Substitutions in a minibinder against an Acinetobacter DUF1828 protein

The binder covers a surface of an Acinetobacter DUF1828 domain-containing protein where strands meet helices and loops, and where nonpolar side chains lie among many acidic and a few basic ones. It is a minibinder of 84 residues that approaches this surface with two helices.

Target sequence: MSTYIDIDLAIEQENKDKVIELFTGAGIEFTLEESSSFFTGDYLAIFTLPNREFAVIDDEETILMDHKIQFSAYNYGFYDEVDEQVRNFRIKDNTPIYKTLDLAESKISYTDLEGLIDQSKNLEILKTLIKEYRDQVRVLEW

Starting binder sequence: QNKKLKKFLKRAFKEFIRNVFKALKKFIKKILKIFKRGPSDGGDDGDKEDIKKKIKKALEAFYPKVKREFKRFIVMIGAFLEDQ

Predicted starting complex, target first:
Amino acid sequence: MSTYIDIDLAIEQENKDKVIELFTGAGIEFTLEESSSFFTGDYLAIFTLPNREFAVIDDEETILMDHKIQFSAYNYGFYDEVDEQVRNFRIKDNTPIYKTLDLAESKISYTDLEGLIDQSKNLEILKTLIKEYRDQVRVLEW
Amino acid sequence: QNKKLKKFLKRAFKEFIRNVFKALKKFIKKILKIFKRGPSDGGDDGDKEDIKKKIKKALEAFYPKVKREFKRFIVMIGAFLEDQ
């Protein structure tokens, strides 16, 4: 039994036309969106990759990574078969970076937590800083 | 150069291993659940077949995830080497 998931794919706006060309040439089904419920910012072009079995986007990722095109791909979760996640590909200092962020679990490193504690004067401030930290790490920095 | 390659491989492999262990933890959790709630003391052939189906389903979810993570790791290496 298969599970089909729609993928929200964010691409930097400057690469929009190139991605359209690459996906069309590869026969990859997609739609362009004016907005996303997950990604925000007018510097991003939003694609939907519909009906991907188990949220698998190997072909799309390979094409984008081979052409050095940065992306983030969000998918909602489905029971214990598909995790809610953001898959990120970045190029920093000419070095490719791939990072999967698991949105079902709230995680903070001990070092980052100690830093937030050092910045807080009381528990209410700490709770606010933890919330802000969590919101900051939902998508890998572009 | 060699220093840049070592740093890249360490980071890329760490991400690969992290995702494989996440998949492994899910697999082990499913296996433990099967043995805690599946078999009964009155076990008959129906219970054994149900256990086999559940184990097979867990393996069918686990193995492709590891394979995809390894493929991605290889693609990352290729992307890095093209820039060199």
């Amino acid at each position: 039994m298969s599970t089909y998931i729609d993928i929200d794919l964010a691409i930097e706006q400057e690469n929009k036309d190139k991605v359209i060309e690459l996906f069309t040439g590869a026969g990859i089904e997609f739609t362009l969106e004016e907005s996303s419920s997950f990604f925000t910012g007018d510097y991003l072009a939003i694609f939907t990759l519909p009906n991907r079995e188990f949220a698998v986007i190997d072909d799309e990722e390979t094409i984008l990574m081979d052409h050095k095109i940065q992306f983030s791909a969000y998918n909602y979760g489905f029971y214990d078969e598909v995790d809610e996640q953001v898959r990120n590909f970045r190029i920093k200092d000419n070095t490719p970076i791939y990072k999967t962020l698991d949105l079902a679990e709230s995680k903070i490193s001990y070092t980052d937590l100690e830093g937030l504690i050092d910045q807080s004067k009381n528990l209410e401030i700490l709770k606010t800083l933890i919330k802000e930290y969590r919101d900051q790490v939902r998508v890998l920095e572009w | 150069q060699n220093k840049k390659l070592k740093k890249f491989l360490k980071r890329a492999f760490k991400e690969f291993i992290r995702n494989v262990f996440k998949a492994l933890k899910k697999f082990i959790k499913k296996i433990l659940k099967i043995f805690k709630r599946g078999p009964s003391d009155g076990g008959d052939d129906g219970d054994k077949e149900d256990i086999k189906k559940k184990i097979k389903k867990a393996l069918e979810a686990f193995y492709p995830k590891v394979k995809r993570e390894f493929k991605r790791f290889i693609v990352m290496i290729g992307a890095f080497l093209e820039d060199q």

The structures and effects on binding described here come from a predictive model, so they are plausible estimates and have not been measured. Each design is compared with the parent sequence, the best so far, and residues named in substitutions always belong to the binder.

The first design combines p.Lys26Arg and p.Arg72Glu. Lys26, in the first helix, forms a salt bridge with target Asp83, while Arg72, in the second, pairs with target Glu61 and lies against and hydrogen bonds to target Tyr98. Predicted binding is far weaker. The model cannot place the binder reliably, perhaps because Glu72 would face another carboxylate.

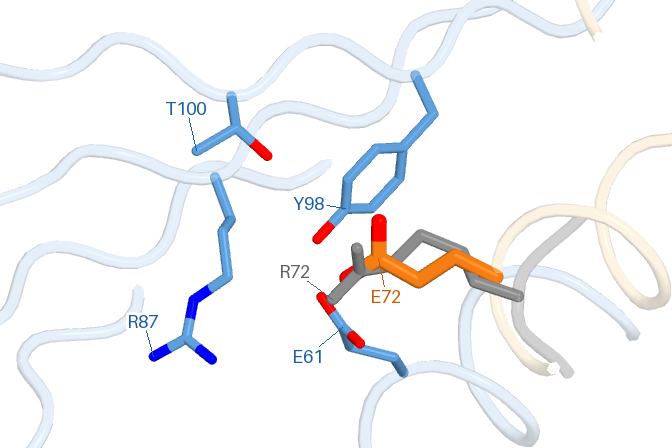
p.Arg72Glu, overlaid on the parent's pose, near target Glu61, Arg87 and Tyr98, with the old side chain gray, the new one orange and target residues blue. Dashes in these pictures mark polar contacts in a single prediction; only those that persist from model to model count as bonds in the text.

Next, p.Arg72Pro alters the same position, and p.Glu82Phe replaces a salt-bridge partner of target Lys68. This design is much less likely to bind, by the model. No dependable complex emerges, and proline, which lacks a backbone amide hydrogen, may disrupt the second helix.

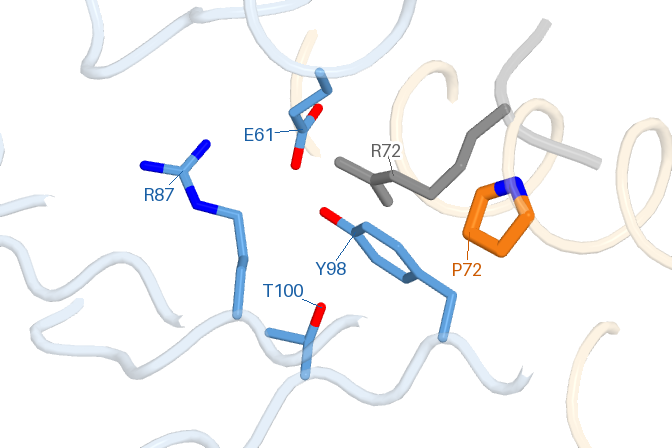
p.Arg72Pro beside target Glu61, Arg87 and Tyr98.

The substitutions p.Lys65Gln and p.Ala79Leu both fall in the second helix, where Lys65 grazes target Glu81 and Ala79 rests on target Pro96. The design outperforms the parent in silico and becomes the new parent sequence. Gln65 has no lasting partner, but Leu79 reaches target Met65 and Phe89 as well as Pro96. Fuller packing of this nonpolar patch is the likely benefit, although the substitutions are not tested separately.

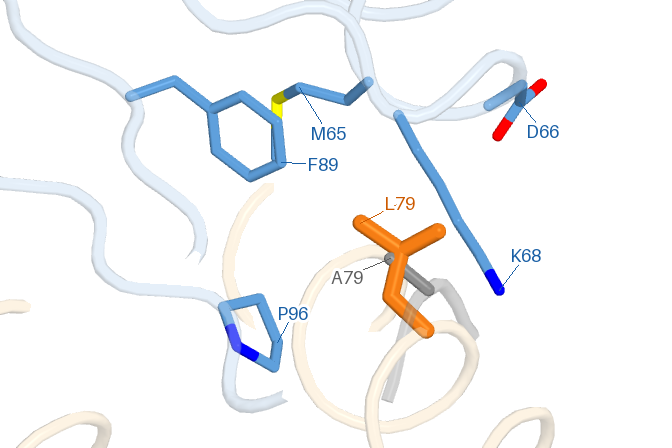
p.Ala79Leu among target Met65, Phe89 and Pro96.

In the next design, p.Glu15Asp accompanies p.Lys57Arg. Glu15 lies along target Lys99 and hydrogen bonds to the backbone of target Thr100, whereas Lys57 has no regular contact. The pair is expected to hurt badly. Arg57 reaches target Met1, but Asp15 loses hold of the strand, as do binder Arg11 and Arg18. Aspartate, one methylene shorter, probably cannot span the gap.

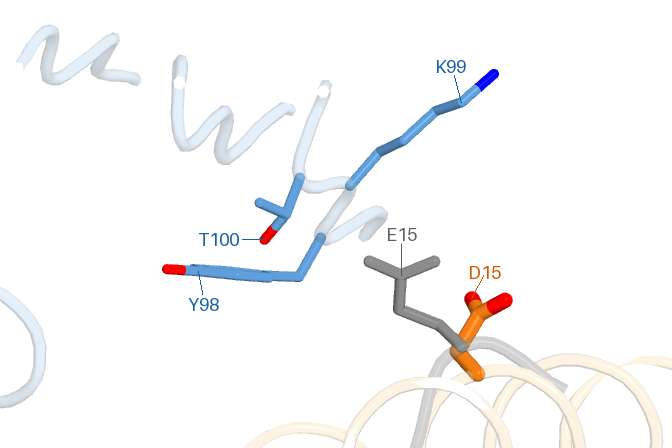
p.Glu15Asp beside target Tyr98, Lys99 and Thr100.

Another design joins p.Lys26Arg with p.Met76Phe. Lys26 now bonds to target Asp83 and the backbone of target Glu81, and Met76 nestles among target Met65, Phe89, Pro96, Ile97 and Tyr98. It underperforms severely in silico. The binder takes a different pose, with Arg26 disengaged and Phe76 touching only Pro96. A rigid ring may not fit where flexible methionine does.

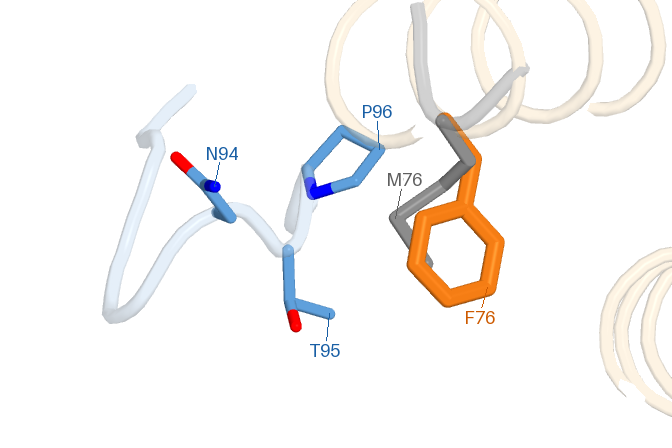
p.Met76Phe near target Asn94, Thr95 and Pro96, with the old binder overlaid on the new pose.

With p.Phe8Tyr and p.Arg72Ala, the positions changed are those resting on target Pro96 and bridging target Glu61 and Tyr98, respectively. Predicted binding is weaker. In a shifted pose, Tyr8 gains a hydrogen bond to the Pro96 backbone, while Ala72 keeps only a nonpolar contact with Tyr98. Alanine plausibly leaves too much of this space empty.

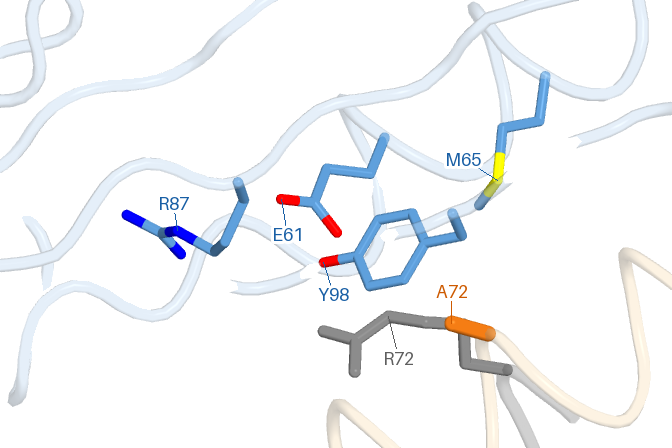
p.Arg72Ala near target Glu61, Met65 and Tyr98.

The substitution p.Met76Gln changes the residue seated in the nonpolar patch, and p.Glu82Asp shortens one that only brushes target Lys68. By the model, binding becomes far less likely. No trustworthy pose is found. Glutamine resembles methionine in size, so the cost may lie in burying a polar amide.

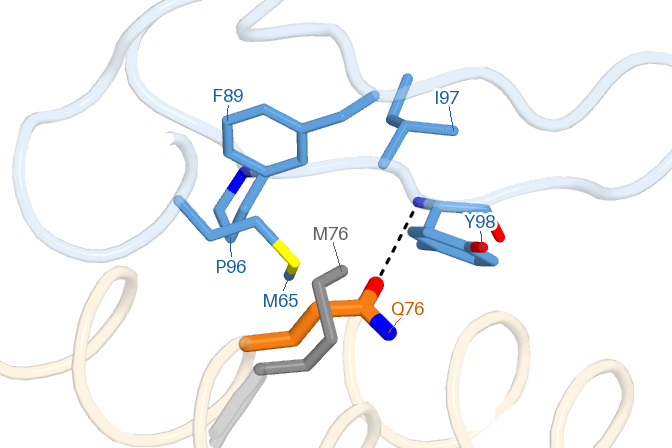
p.Met76Gln among target Met65, Phe89, Pro96 and Tyr98.

Next come p.Arg72Met and p.Phe80Ile, replacing the partner of target Glu61 and Tyr98 and a ring that covers target Thr95 and Pro96. Together they are expected to hurt greatly. The binder shifts, Met72 moves into the nonpolar patch, Ile80 loses contact, and binder Phe8 leaves Pro96. Either substitution could drive this rearrangement.

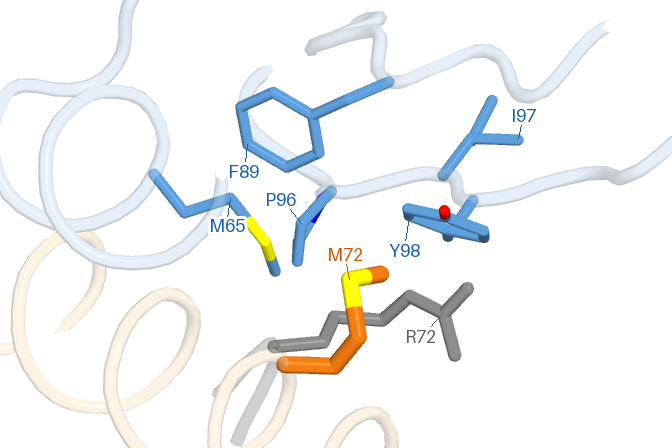
p.Arg72Met among target Met65, Phe89, Pro96 and Tyr98, with the old binder overlaid on the new pose.

The pair p.Lys26Phe and p.Lys71Phe replaces a lysine bonded to target Glu81 and Asp83 and another that skims target Thr62. This design underperforms in silico. Phe71 remains marginal, and Phe26 lies against target Asp80 and Asp83. An uncharged ring is probably a poor substitute for lysine at this acidic loop.

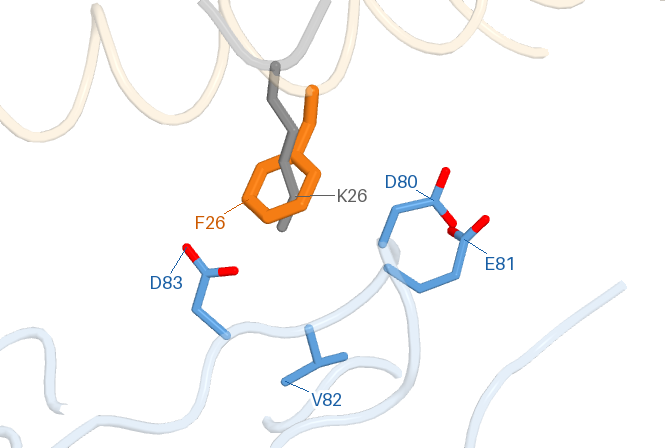
p.Lys26Phe beside target Asp80, Glu81 and Asp83.

The following design combines p.Phe8Leu, at the contact with target Pro96, and p.Glu15Asp, at the contact with target Lys99 and Thr100. Predicted binding is much weaker. Leu8 touches target Thr95 instead, and Asp15 again detaches along with binder Arg11 and Arg18. The repeated pattern supports the idea that aspartate is too short here.

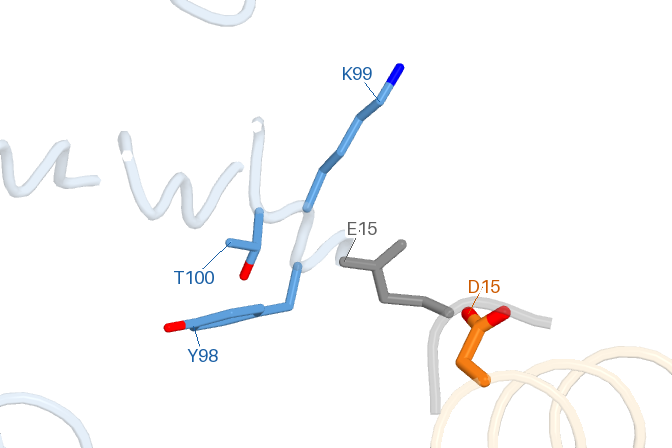
p.Glu15Asp near target Tyr98, Lys99 and Thr100.

In p.Lys26Gln with p.Met76Ile, the lysine at the target's acidic loop and the methionine in its nonpolar patch change together. The design is less likely to bind, by the model. Gln26 hydrogen bonds to target Asp83 but cannot form a salt bridge. Ile76 keeps target Phe89, Pro96 and Tyr98 but misses Met65 and Ile97, suggesting that a shorter, branched chain fills the space less well.

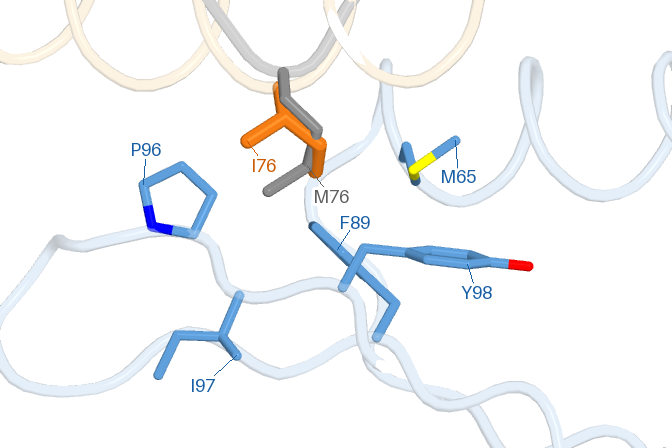
p.Met76Ile among target Met65, Phe89, Pro96, Ile97 and Tyr98.

Both p.Phe8Ile and p.Lys22Ser lie in the first helix, where Phe8 meets target Pro96 and Lys22 forms salt bridges with target Asp83 and Asp102. The design falls far behind the parent in silico. Its placement is uncertain, possibly because the helix gives up an aromatic contact and a charged one at once.

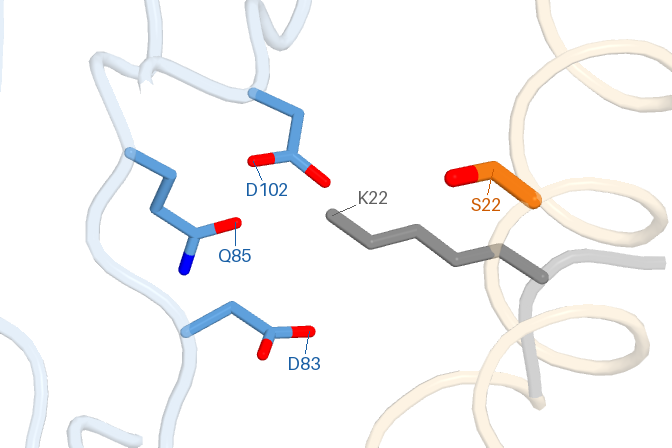
p.Lys22Ser near target Asp83, Gln85 and Asp102.

Next, p.Lys30Val changes a residue with no consistent target partner, and p.Arg72Lys changes the one engaging target Glu61 and Tyr98. These substitutions are expected to hurt. Val30 stays clear of the target and Lys72 reproduces the arginine's interactions, so the contacts do not explain the result.

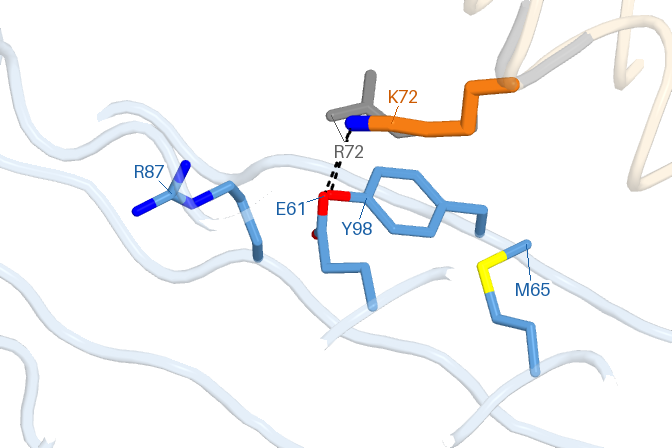
p.Arg72Lys beside target Glu61, Arg87 and Tyr98.

The design with p.Lys25Arg and p.Val75Pro alters a fleeting contact with target Glu105 and a nonpolar one with target Met65. Predicted binding weakens sharply. Arg25 has no stable partner, Pro75 only grazes target Thr62 and Met65, and binder Arg68 loses target Val56 and Asp58. Proline may again distort the second helix.

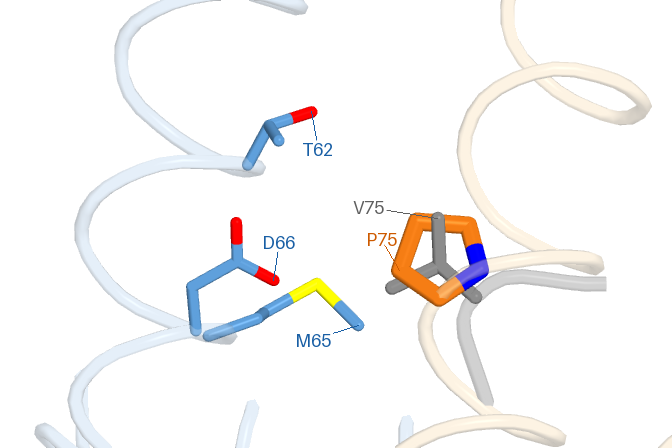
p.Val75Pro near target Thr62, Met65 and Asp66.

The substitutions p.Lys33Arg and p.Phe80Trp affect a salt bridge with target Asp80 and the ring over target Thr95 and Pro96. Predicted binding is about the same, and the parent sequence is retained. Arg33 preserves the salt bridge and Trp80 still covers Pro96, so each seems to supply the chemistry it replaces.

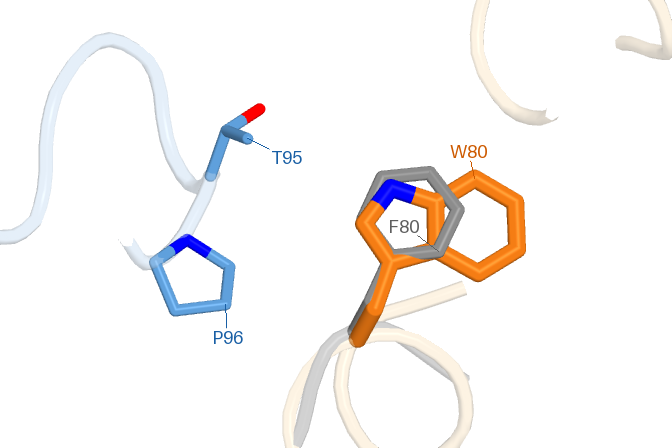
p.Phe80Trp beside target Thr95 and Pro96.

Another design pairs p.Lys33Met with p.Leu79Phe. Lys33 is the partner of target Asp80, and Leu79 fits against target Met65, Phe89 and Pro96. The model rates it far less likely to bind and settles on no reliable arrangement. Phenylalanine may overfill a space that suits leucine, though the lost charge could also matter.

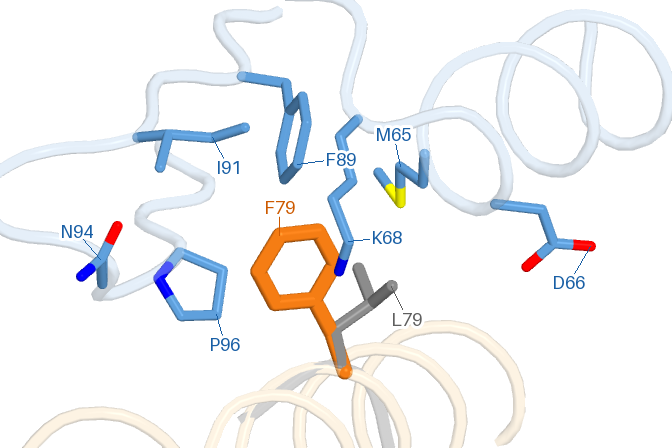
p.Leu79Phe among target Met65, Lys68, Phe89 and Pro96.

Now p.Ala61Tyr is combined with p.Arg72Met. Ala61 makes no regular target contact, and Arg72 engages target Glu61 and Tyr98. Predicted binding is stronger, and this design becomes the parent sequence. The pose shifts: Tyr61 lies against target Glu81 and Asp83, hydrogen bonding to the latter, while Met72 fits among target Asp58, Glu61, Met65 and Tyr98. Binder Lys26 and Lys30 gain salt bridges with target Asp102 and Asp80, respectively, and binder Glu15 loses its backbone hydrogen bond. Tyrosine may supply a new anchor, but neither substitution is isolated. The earlier result with Met72 may therefore owe much to its companion, Ile80.

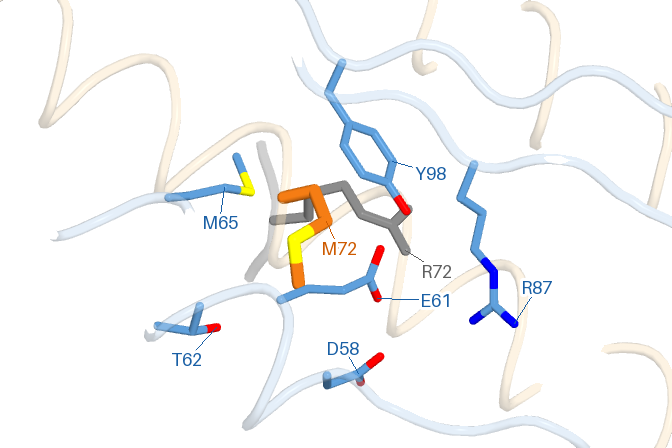
p.Arg72Met among target Asp58, Glu61, Met65 and Tyr98.

On this parent, p.Val75Ile and p.Phe80Ile change the residues touching target Met65 and Pro96, respectively. The design underperforms by a wide margin in silico. Ile75 adds target Thr62 and Ile80 keeps Pro96, but binder Phe8 leaves that proline, as it did with Ile80 before. A ring at position 80 may help hold both helices against it.

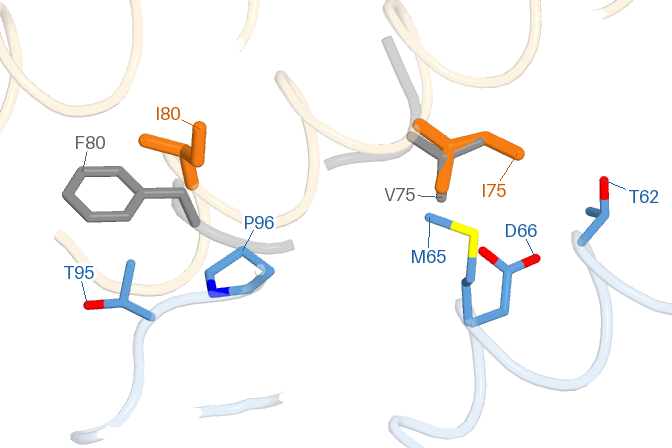
p.Val75Ile and p.Phe80Ile near target Thr62, Met65, Thr95 and Pro96.

The pair p.Lys4Arg and p.Asp83Ala changes a residue that stays off the target and one that brushes target Lys68 and Asn94. It is expected neither to help nor to hurt appreciably, and the parent is kept. Arg4 remains free and Ala83 just reaches Asn94, consistent with both positions being peripheral.

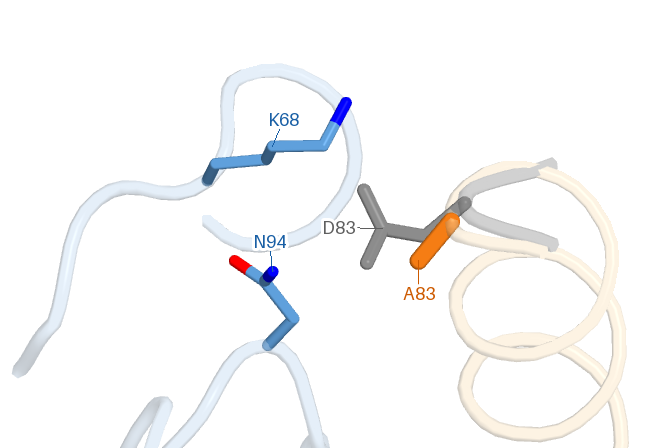
p.Asp83Ala near target Lys68 and Asn94.

The best design overall carries p.Ala61Tyr, p.Lys65Gln, p.Arg72Met and p.Ala79Leu. Its predicted binding is far stronger than that of the starting binder, and its interface is modelled with confidence.

Final binder sequence: QNKKLKKFLKRAFKEFIRNVFKALKKFIKKILKIFKRGPSDGGDDGDKEDIKKKIKKALEYFYPQVKREFKMFIVMIGLFLEDQ

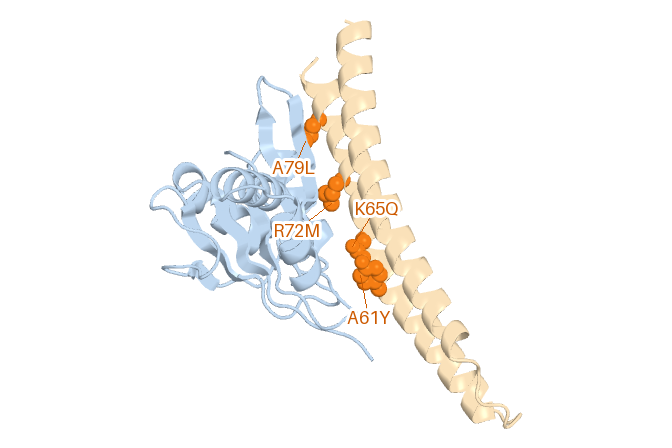
The final complex, with the target pale blue, the binder pale orange and side chains that differ from the start shown as orange spheres.

The predictions favor a binder that covers the target's nonpolar patch of Met65, Phe89, Pro96, Ile97 and Tyr98 with closely fitting side chains. On the binder, that means flexible methionine at 76, leucine at 79, valine at 75, phenylalanine at 8, and phenylalanine or tryptophan at 80. Methionine at 72 is favored in combination with tyrosine at 61, which reaches target Glu81 and Asp83.

Around this core, the predictions favor positive charge facing the target's acidic residues. In the final model, binder Lys22 pairs with target Glu105, Lys26 with target Asp83 and Asp102, and Lys30 with target Asp80, while binder Arg18 and Gln65 hydrogen bond to the target's Thr100 backbone and Gln85, respectively.

The predictions disfavor proline within the second helix, glutamate at binder position 72, glutamine or isoleucine at 76, phenylalanine at 76 or 79, aliphatic replacements for the rings at 8 and 80, and loss of lysine at 26. Aspartate at 15 is also disfavored, at least in the earlier pose. Because every design changes two residues, these preferences are inferences, firmest where a pattern recurs with different partners.